# Designing a minibinder for an HTH hxlR-type domain-containing protein

The target is an HTH hxlR-type domain-containing protein from Bacteroidota.

Target sequence: MGMKKPIHTIETCNQSIGAVRDALYVLNGKWKLPLIVALSEGPKRFKEIQRALKDITPRVLSKELRELEQNEFVKREVFNTVPVSVIYELTEYSSCLDEVIESLRVFGMKHRERIIGVHHKDPEFALQDEEV

Starting binder sequence: HISPEEAVKLLKKQLKKVKGEAKKELKSKFKDHDEMDFDQFSNVFFSMLVIPEVDEAIDDKVLKVITKALDNGDEEMVKALKKMFKELLKQ

A model of the two together, with the target as the first chain:
């Protein structure tokens, strides 16, 4: 009896859980993804990022930028202008997050519509969903 | 609570502890501070916190007082900070 294991084993599921957990660890907290989205519009100075994120404190923002830089999603550019300019921008590697962010956006919109749609139930719409 | 003047004095003392490559980077960020307007100075000031040794040196109380002043457009705070950095970076 030489049956091969299914490709969907407990080991494969555990590897997926581990990979998802690793991704969430790198993108943890409430600020990393919004920060990446803010920088997707183009390079920004520190205060411009802070204004885009609104309620973030300078110390929290500096920590988030440092962590994103360590993981190679953000780079700091220093321009030798007078006065010196410091600009933050996304790295090329950060493009690997484009699909992640789009999926989160789509899910967020679907979930919001589900919640708001429950409050806007119209008998006619509900019957249309049940038509055979 | 500490006064804005006390916060600047404490900031200078705390930043004197920054040495080596971190001090070199700090000096580079502020070499043109006399030519910065309010917004330019504020951006450079907060960007220094990305340097781990700088972030570690500054007490949270000190940073909160200065942050509040800069967020409120306090030009006297910028003037005081510019004077502090001029003295700090002479070395």
């Amino acid at each position: 009896m030489g049956m091969k294991k299914p490709i969907h084993t407990i080991e494969t599921c555990n590897q997926s859980i581990g990979a998802v957990r690793d991704a969430l660890y790198v993108l943890n907290g409430k600020w990393k993804l919004p920060l990446i989205v803010a920088l997707s519009e183009g390079p920004k100075r520190f205060k411009e990022i802070q204004r885009a994120l609104k309620d973030i404190t300078p110390r929290v923002l500096s920590k988030e930028l440092r962590e994103l830089e360590q993981n190679e999603f953000v780079k700091r550019e220093v321009f030798n202008t007078v006065p010196v300019s410091v600009i933050y921008e996304l790295t090329e590697y950060s493009s690997c997050l484009d699909e992640v962010i789009e999926s989160l956006r789509v899910f967020g919109m679907k979930h919001r519509e589900r919640i708001i749609g429950v409050h806007h139930k119209d008998p006619e719409f509900a019957l249309q969903d049940e038509e055979v | 609570h500490i006064s804005p003047e006390e916060a600047v004095k404490l900031l200078k003392k705390q930043l004197k502890k920054v040495k080596g490559e971190a001090k070199k980077e700090l000096k580079s960020k502020f070499k043109d501070h006399d030519e910065m307007d309010f917004d330019q100075f504020s951006n450079v000031f907060f960007s220094m916190l990305v340097i781990p040794e700088v972030d570690e040196a500054i007490d949270d109380k000190v940073l909160k007082v200065i942050t509040k002043a800069l967020d409120n457009g306090d030009e006297e705070m910028v003037k005081a900070l510019k004077k502090m950095f001029k003295e700090l970076l002479k070395q």

Every structure and binding outcome described here is a computational prediction, not a measurement.

## Variant 1

Does a binder carrying N43->Y + F46->A + D55->S at least match the starting design?

Prediction: No, it falls far short.

In the starting binder, N43 and F46 in helix 3 lie against the target's K47, and N43 hydrogen-bonds to the target's backbone. D55 in helix 4 forms salt bridges with target R59 and R66. The variant cannot be placed reliably, so no single change can be blamed.

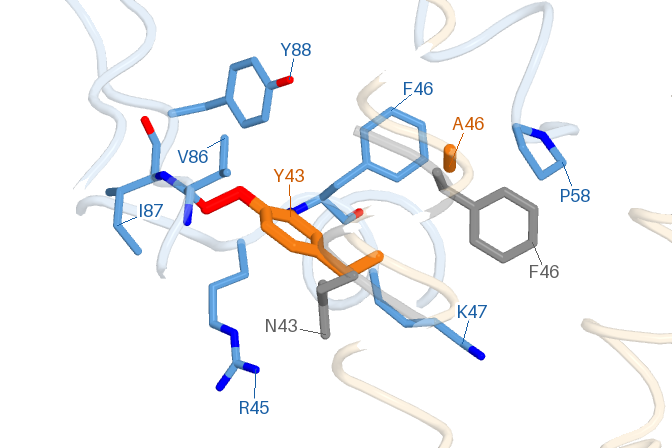
N43->Y and F46->A near target R45, F46, K47 and P58, with old side chains gray, new ones orange and target residues blue. In every panel, a dashed line is a polar contact in that particular model; the text goes by what most predictions agree on, which may be fewer bonds.

## Variant 2

Is V50->R a neutral change for binding?

Prediction: No, it is detrimental.

V50, in binder helix 3, rests against target S62 and Y88. With arginine there, the binding mode is uncertain. A long, positive side chain plausibly fits poorly so near target R66 and R76. The starting design remains the best so far.

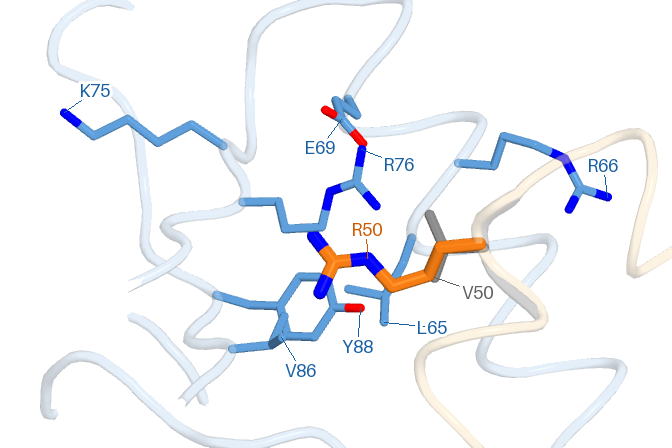
V50->R laid onto the earlier design's pose, near target L65, R66, R76 and Y88.

## Variant 3

Should the F46->S variant bind better or worse than the best design so far?

Prediction: Much better.

The binder's phenylalanine presses against target F46, K47 and P58, whereas serine meets only target F46. Elsewhere, binder D39 gains a salt bridge with target R45, and binder D32 and S47 reach target V82 and F46, respectively. The bulky ring may have kept helix 3 from settling. This change is carried forward.

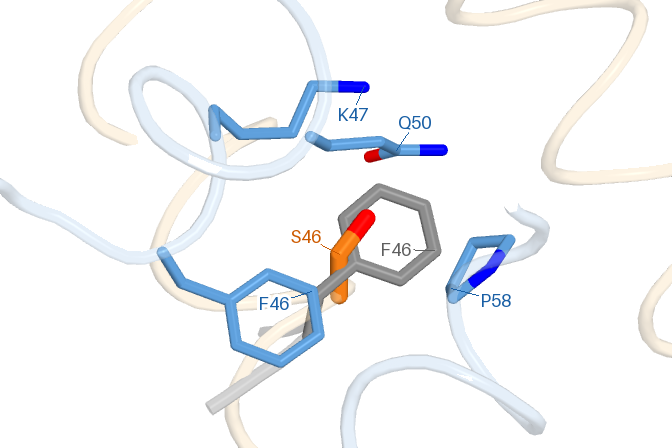
F46->S beside target F46, K47, Q50 and P58.

## Variant 4

What happens to binding when the binder carries D32->N + S47->G + D71->E?

Prediction: Binding deteriorates sharply.

Binder position 32, in helix 2, keeps target V82 but loses P83, and binder E35 loses V82. Glycine at 47 only grazes target F46. In helix 5, glutamate fails to keep D71's salt bridge with target K47. Any of these losses could contribute.

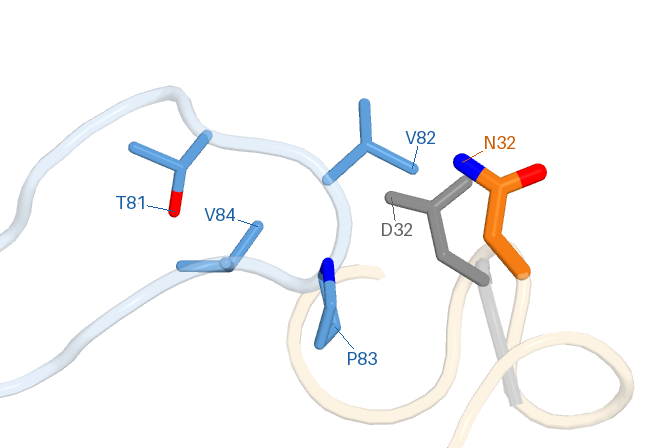
D32->N beside target T81, V82, P83 and V84.

## Variant 5

Is K29->L + D32->N + D55->G a stronger or weaker binder than the best design so far?

Prediction: Stronger.

L29 brings a hydrophobic side chain from helix 2 into light contact with target V78, V84 and V86, while N32 touches V82. G55 gives up the salt bridges to target R59 and R66 but keeps its backbone hydrogen bond to R59.

Binder S47 shifts from target F46 to V86, and binder V50 adds target L65 and R66. Better packing may outweigh the lost charge pairs, though no change earns the credit alone. All three are carried forward.

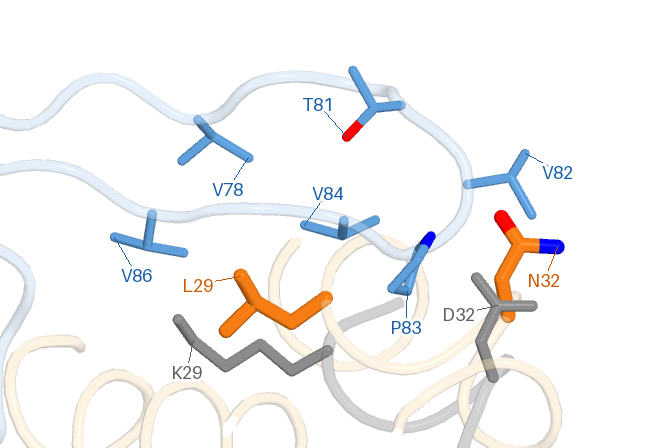
D32->N and K29->L near target V78, V82, P83, V84 and V86.

## Variant 6

Does S46->A + L49->Q + E56->S hold its own against the best design so far?

Prediction: No, it falls short.

Alanine meets target F46 just as serine does, and binder position 56 loses only a faint contact with target R59. Q49, in helix 3, makes a backbone hydrogen bond to target R66 but abandons leucine's packing against P58. That hydrophobic loss is a plausible, unisolated cause.

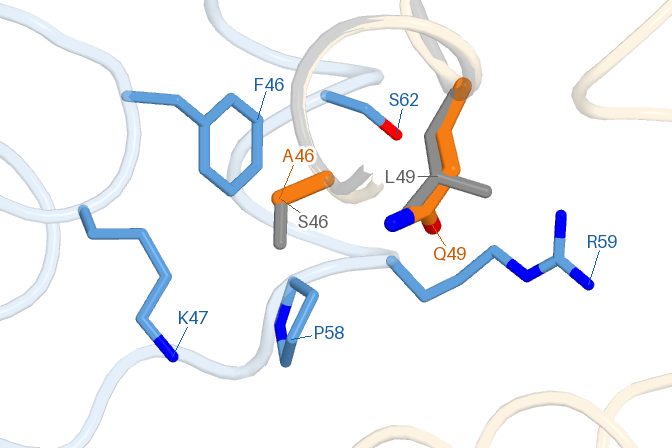
L49->Q and S46->A near target F46, P58, R59 and S62.

## Variant 7

Does Q40->Y leave binding unchanged?

Prediction: No, it weakens it.

Q40, in binder helix 3, lies against target P83. Tyrosine also reaches R45 and V84 and hydrogen-bonds to the backbone of P83 and V84. However, binder D39 loses target R45, S47 loses V86, and V50 loses L65. The larger side chain seems to gain local contacts by unseating the rest of the helix.

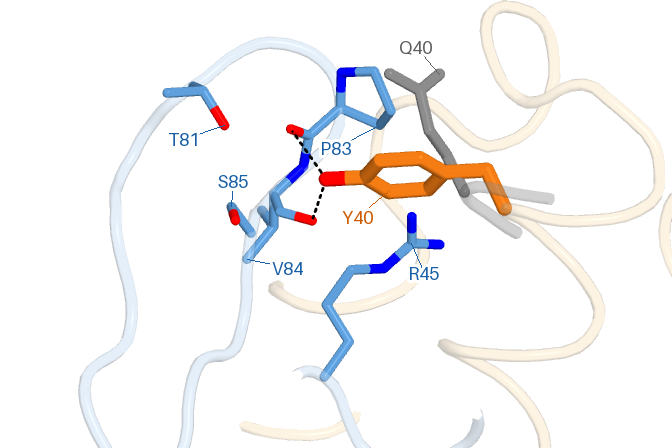
Q40->Y among target R45, P83 and V84.

## Variant 8

Would the E56->G variant bind better or worse than the best design so far?

Prediction: Neither, it is about the same.

E56, in binder helix 4, only brushes target R59, and glycine does likewise. The acidic side chain apparently adds little. The change is not kept.

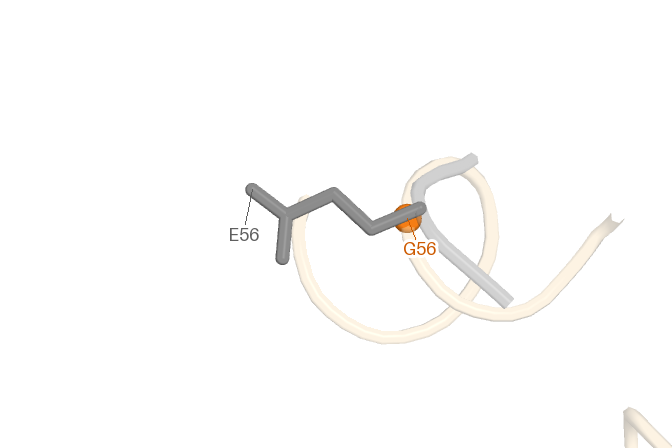
E56->G, with no target residue close enough to be drawn.

## Variant 9

How does binding respond to E56->K?

Prediction: Binding stays level.

Even with its charge reversed, this binder position keeps the same faint contact with target R59. That suggests it is too peripheral for charge to matter. E56 stays.

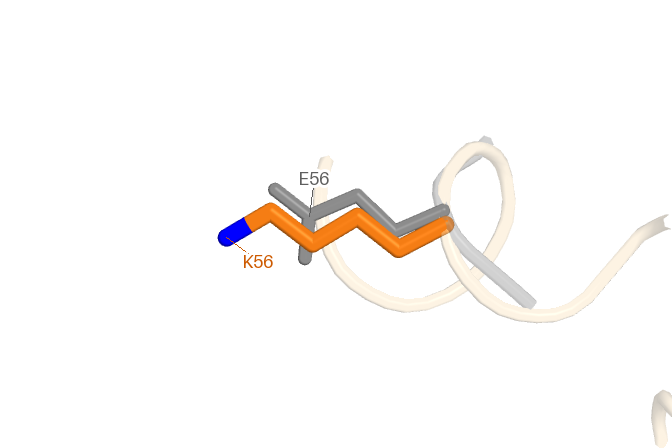
E56->K, with no target residue near enough to show.

## Variant 10

Is I51->E stronger or weaker than the best design so far?

Prediction: Neither, it is about on par.

I51, in the loop after binder helix 3, grazes target R76. Glutamate could in principle pair with that arginine, but it makes no lasting contact. I51 stays.

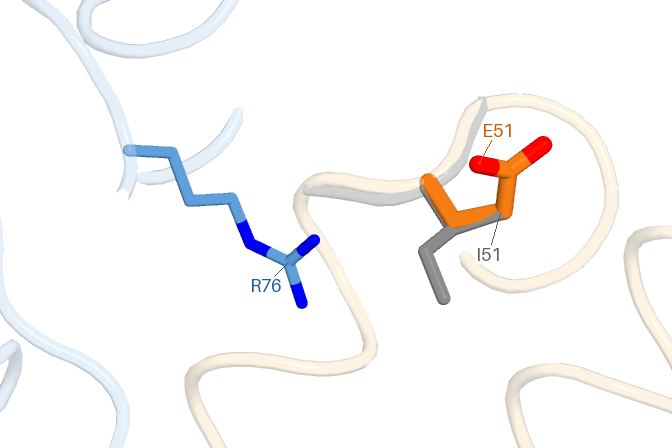
I51->E near target R76.

## Variant 11

Is A57->K at least as good as the best design so far?

Prediction: Yes, it matches it.

Neither alanine nor lysine at this position in binder helix 4 engages the target consistently, which probably explains the tolerance. The change is not kept.

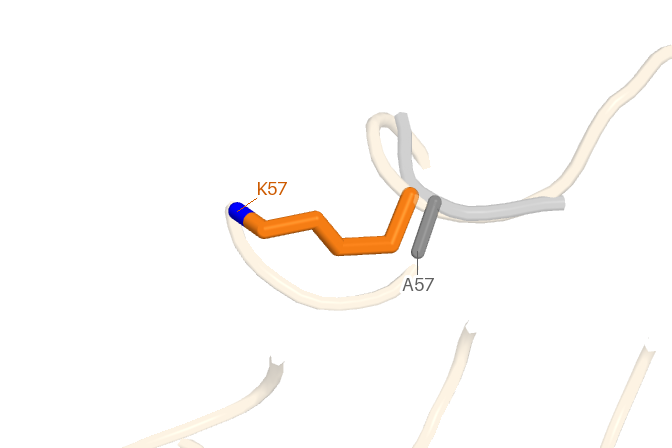
A57->K, with no target residue within drawing range.

## Variant 12

Is N43->G + S46->G + G55->N neutral for binding?

Prediction: No, it is strongly detrimental.

Binder N43 nestles against target R45 and K47 and hydrogen-bonds to the K47 backbone, all of which G43 loses. G46 only skims target F46 and S62, and N55 loses the backbone bond to target R59. Binder D39 also swaps target R45 for R51. Losing hydrogen bonds at separate sites may loosen the fit, but the changes are not separated here.

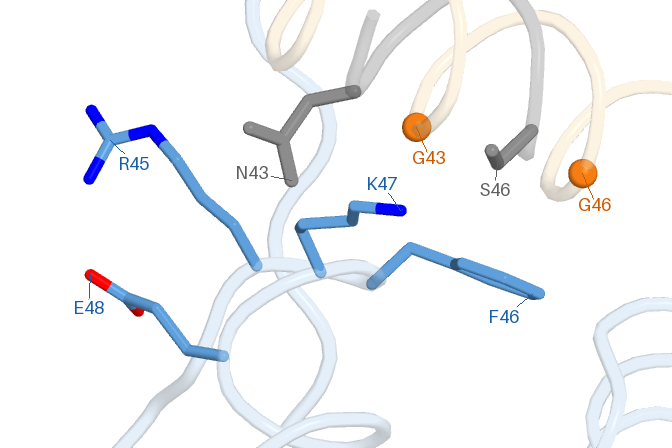
N43->G and S46->G beside target R45, F46, K47 and E48.

## Variant 13

Should S46->G alone bind better or worse than the best design so far?

Prediction: Better.

Glycine makes less contact with target F46 than serine does, but other binder residues gain. S42 meets target K47, S47 hydrogen-bonds to Y88, and N32 reaches P83. Removing the side chain may let helix 3 sit closer.

The change is carried forward. It also suggests that variant 12 suffers from its changes at 43 or 55, or from the combination.

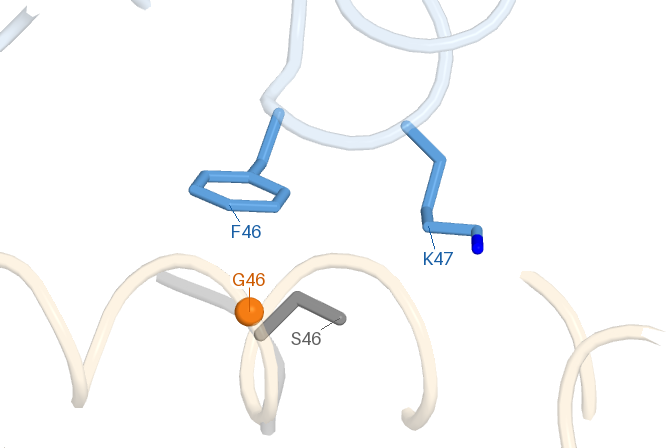
S46->G beside target F46 and K47.

## Variant 14

What does S28->V + K31->E + G46->E do to binding?

Prediction: Binding drops steeply.

In binder helix 2, V28 lightly touches target V78 and V84, while E31 loses faint contacts with N80 and V84. E46 fills the space against target F46, K47 and P58 and forms a salt bridge with K47.

Yet binder S42 loses target K47, and binder S47 loses V86 and Y88. This fits the idea that bulk at 46 props the helix away, although the other changes may contribute.

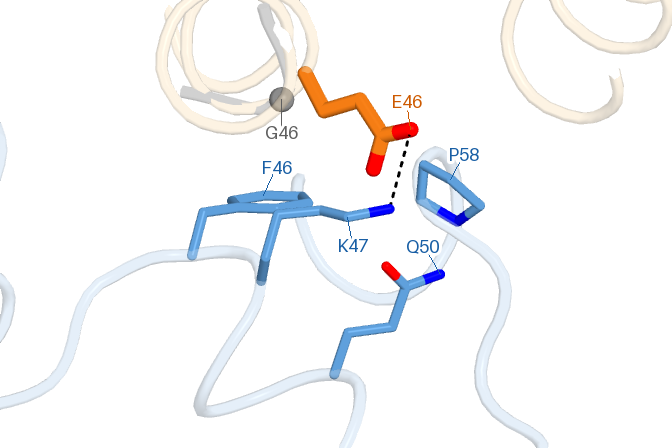
G46->E against target F46, K47, Q50 and P58.

## Variant 15

Does N32->H make a stronger or weaker binder than the best design so far?

Prediction: Neither, the two are comparable.

Histidine lies against target V82 and P83 just as asparagine does, so this loop seems to accept either shape. Binder N32 stays.

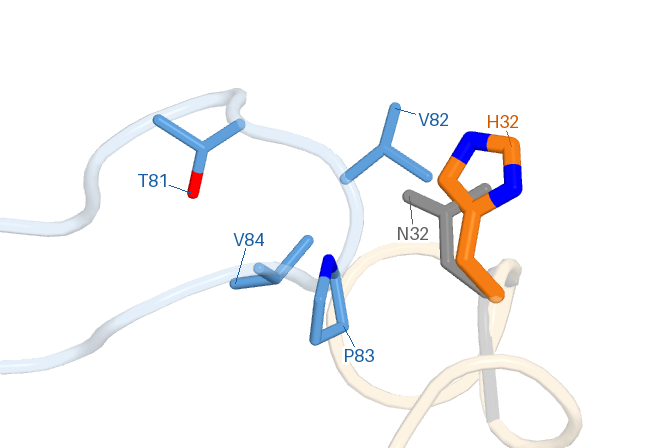
N32->H beside target V82 and P83.

## Variant 16

Can N32->H + N43->D + G55->Y keep up with the best design so far?

Prediction: No, it falls behind.

H32 keeps its contacts and is neutral alone, which points toward the other changes. D43 forms a salt bridge with target R45, but binder D39 loses its own, and the hydrogen bond from position 43 to the target's F46 backbone disappears.

Y55 leans on target R59 and K63, while binder L49 and V50 lose their backbone bonds to target R66. The new contacts appear not to repay these losses.

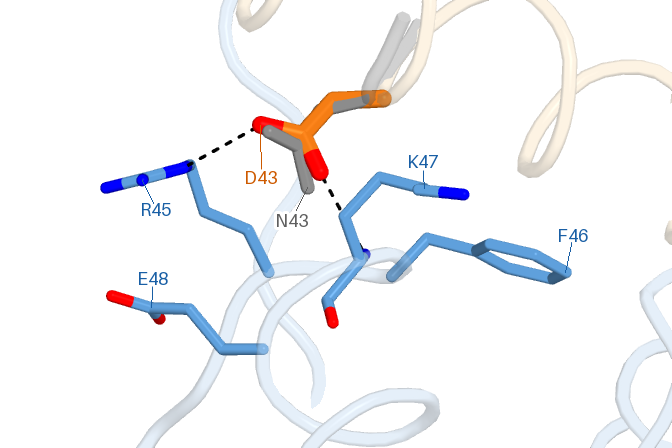
N43->D beside target R45, F46, K47 and E48.

## Variant 17

Is E35->M neutral as far as binding goes?

Prediction: Yes, it is neutral.

E35, in binder helix 2, touches target V82 and P83, whereas methionine keeps only V82. A more hydrophobic side chain brings no evident benefit here, and E35 stays.

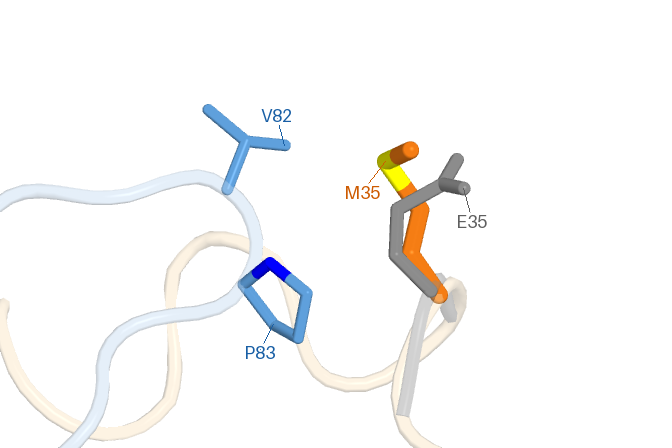
E35->M beside target V82 and P83.

## What this target wants from a binder

The best design overall is variant 13, which differs from the start by K29->L + D32->N + F46->G + D55->G. Its interface is modelled with confidence, and it is predicted to bind far better than the starting design.

Final binder sequence: HISPEEAVKLLKKQLKKVKGEAKKELKSLFKNHDEMDFDQFSNVFGSMLVIPEVGEAIDDKVLKVITKALDNGDEEMVKALKKMFKELLKQ

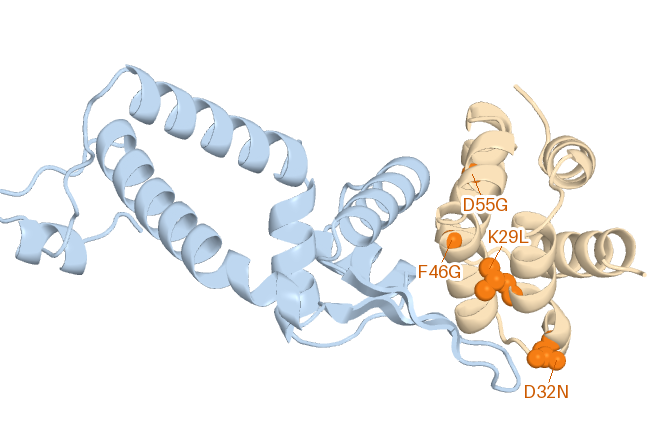
The final complex, with the target pale blue, the binder pale orange and side chains that differ from the start as orange spheres.

The predictions favor a closely seated helix 3. The clearest lesson is at binder position 46, opposite target F46, where serine outperforms phenylalanine and glycine does better still. Around it, the favored design uses N43 to hydrogen-bond to the target's F46 and K47 backbone, and S47 to hydrogen-bond to Y88. Hydrophobic L49 covers target P58, and compact V50 fits among target L65, R66 and Y88.

Acidic binder residues meet the target's positive charges: D39 with R45, D60 with R59, and D71 with K47. Binder N32, E35, M36 and Q40 cover the target's V82 and P83 loop. L29, N32 and G55 are favored as a group, while the substitutions tried alone at 32, 35, 51, 56 and 57 make little predicted difference.

The predictions argue against bulk at binder position 46, tyrosine at 40 and arginine at 50. Replacing N43, S47, L49 or D71 also calls for caution, though these are only tested alongside other changes. Above all, they favor preserving the fit of the whole helix over adding a contact or salt bridge at one spot.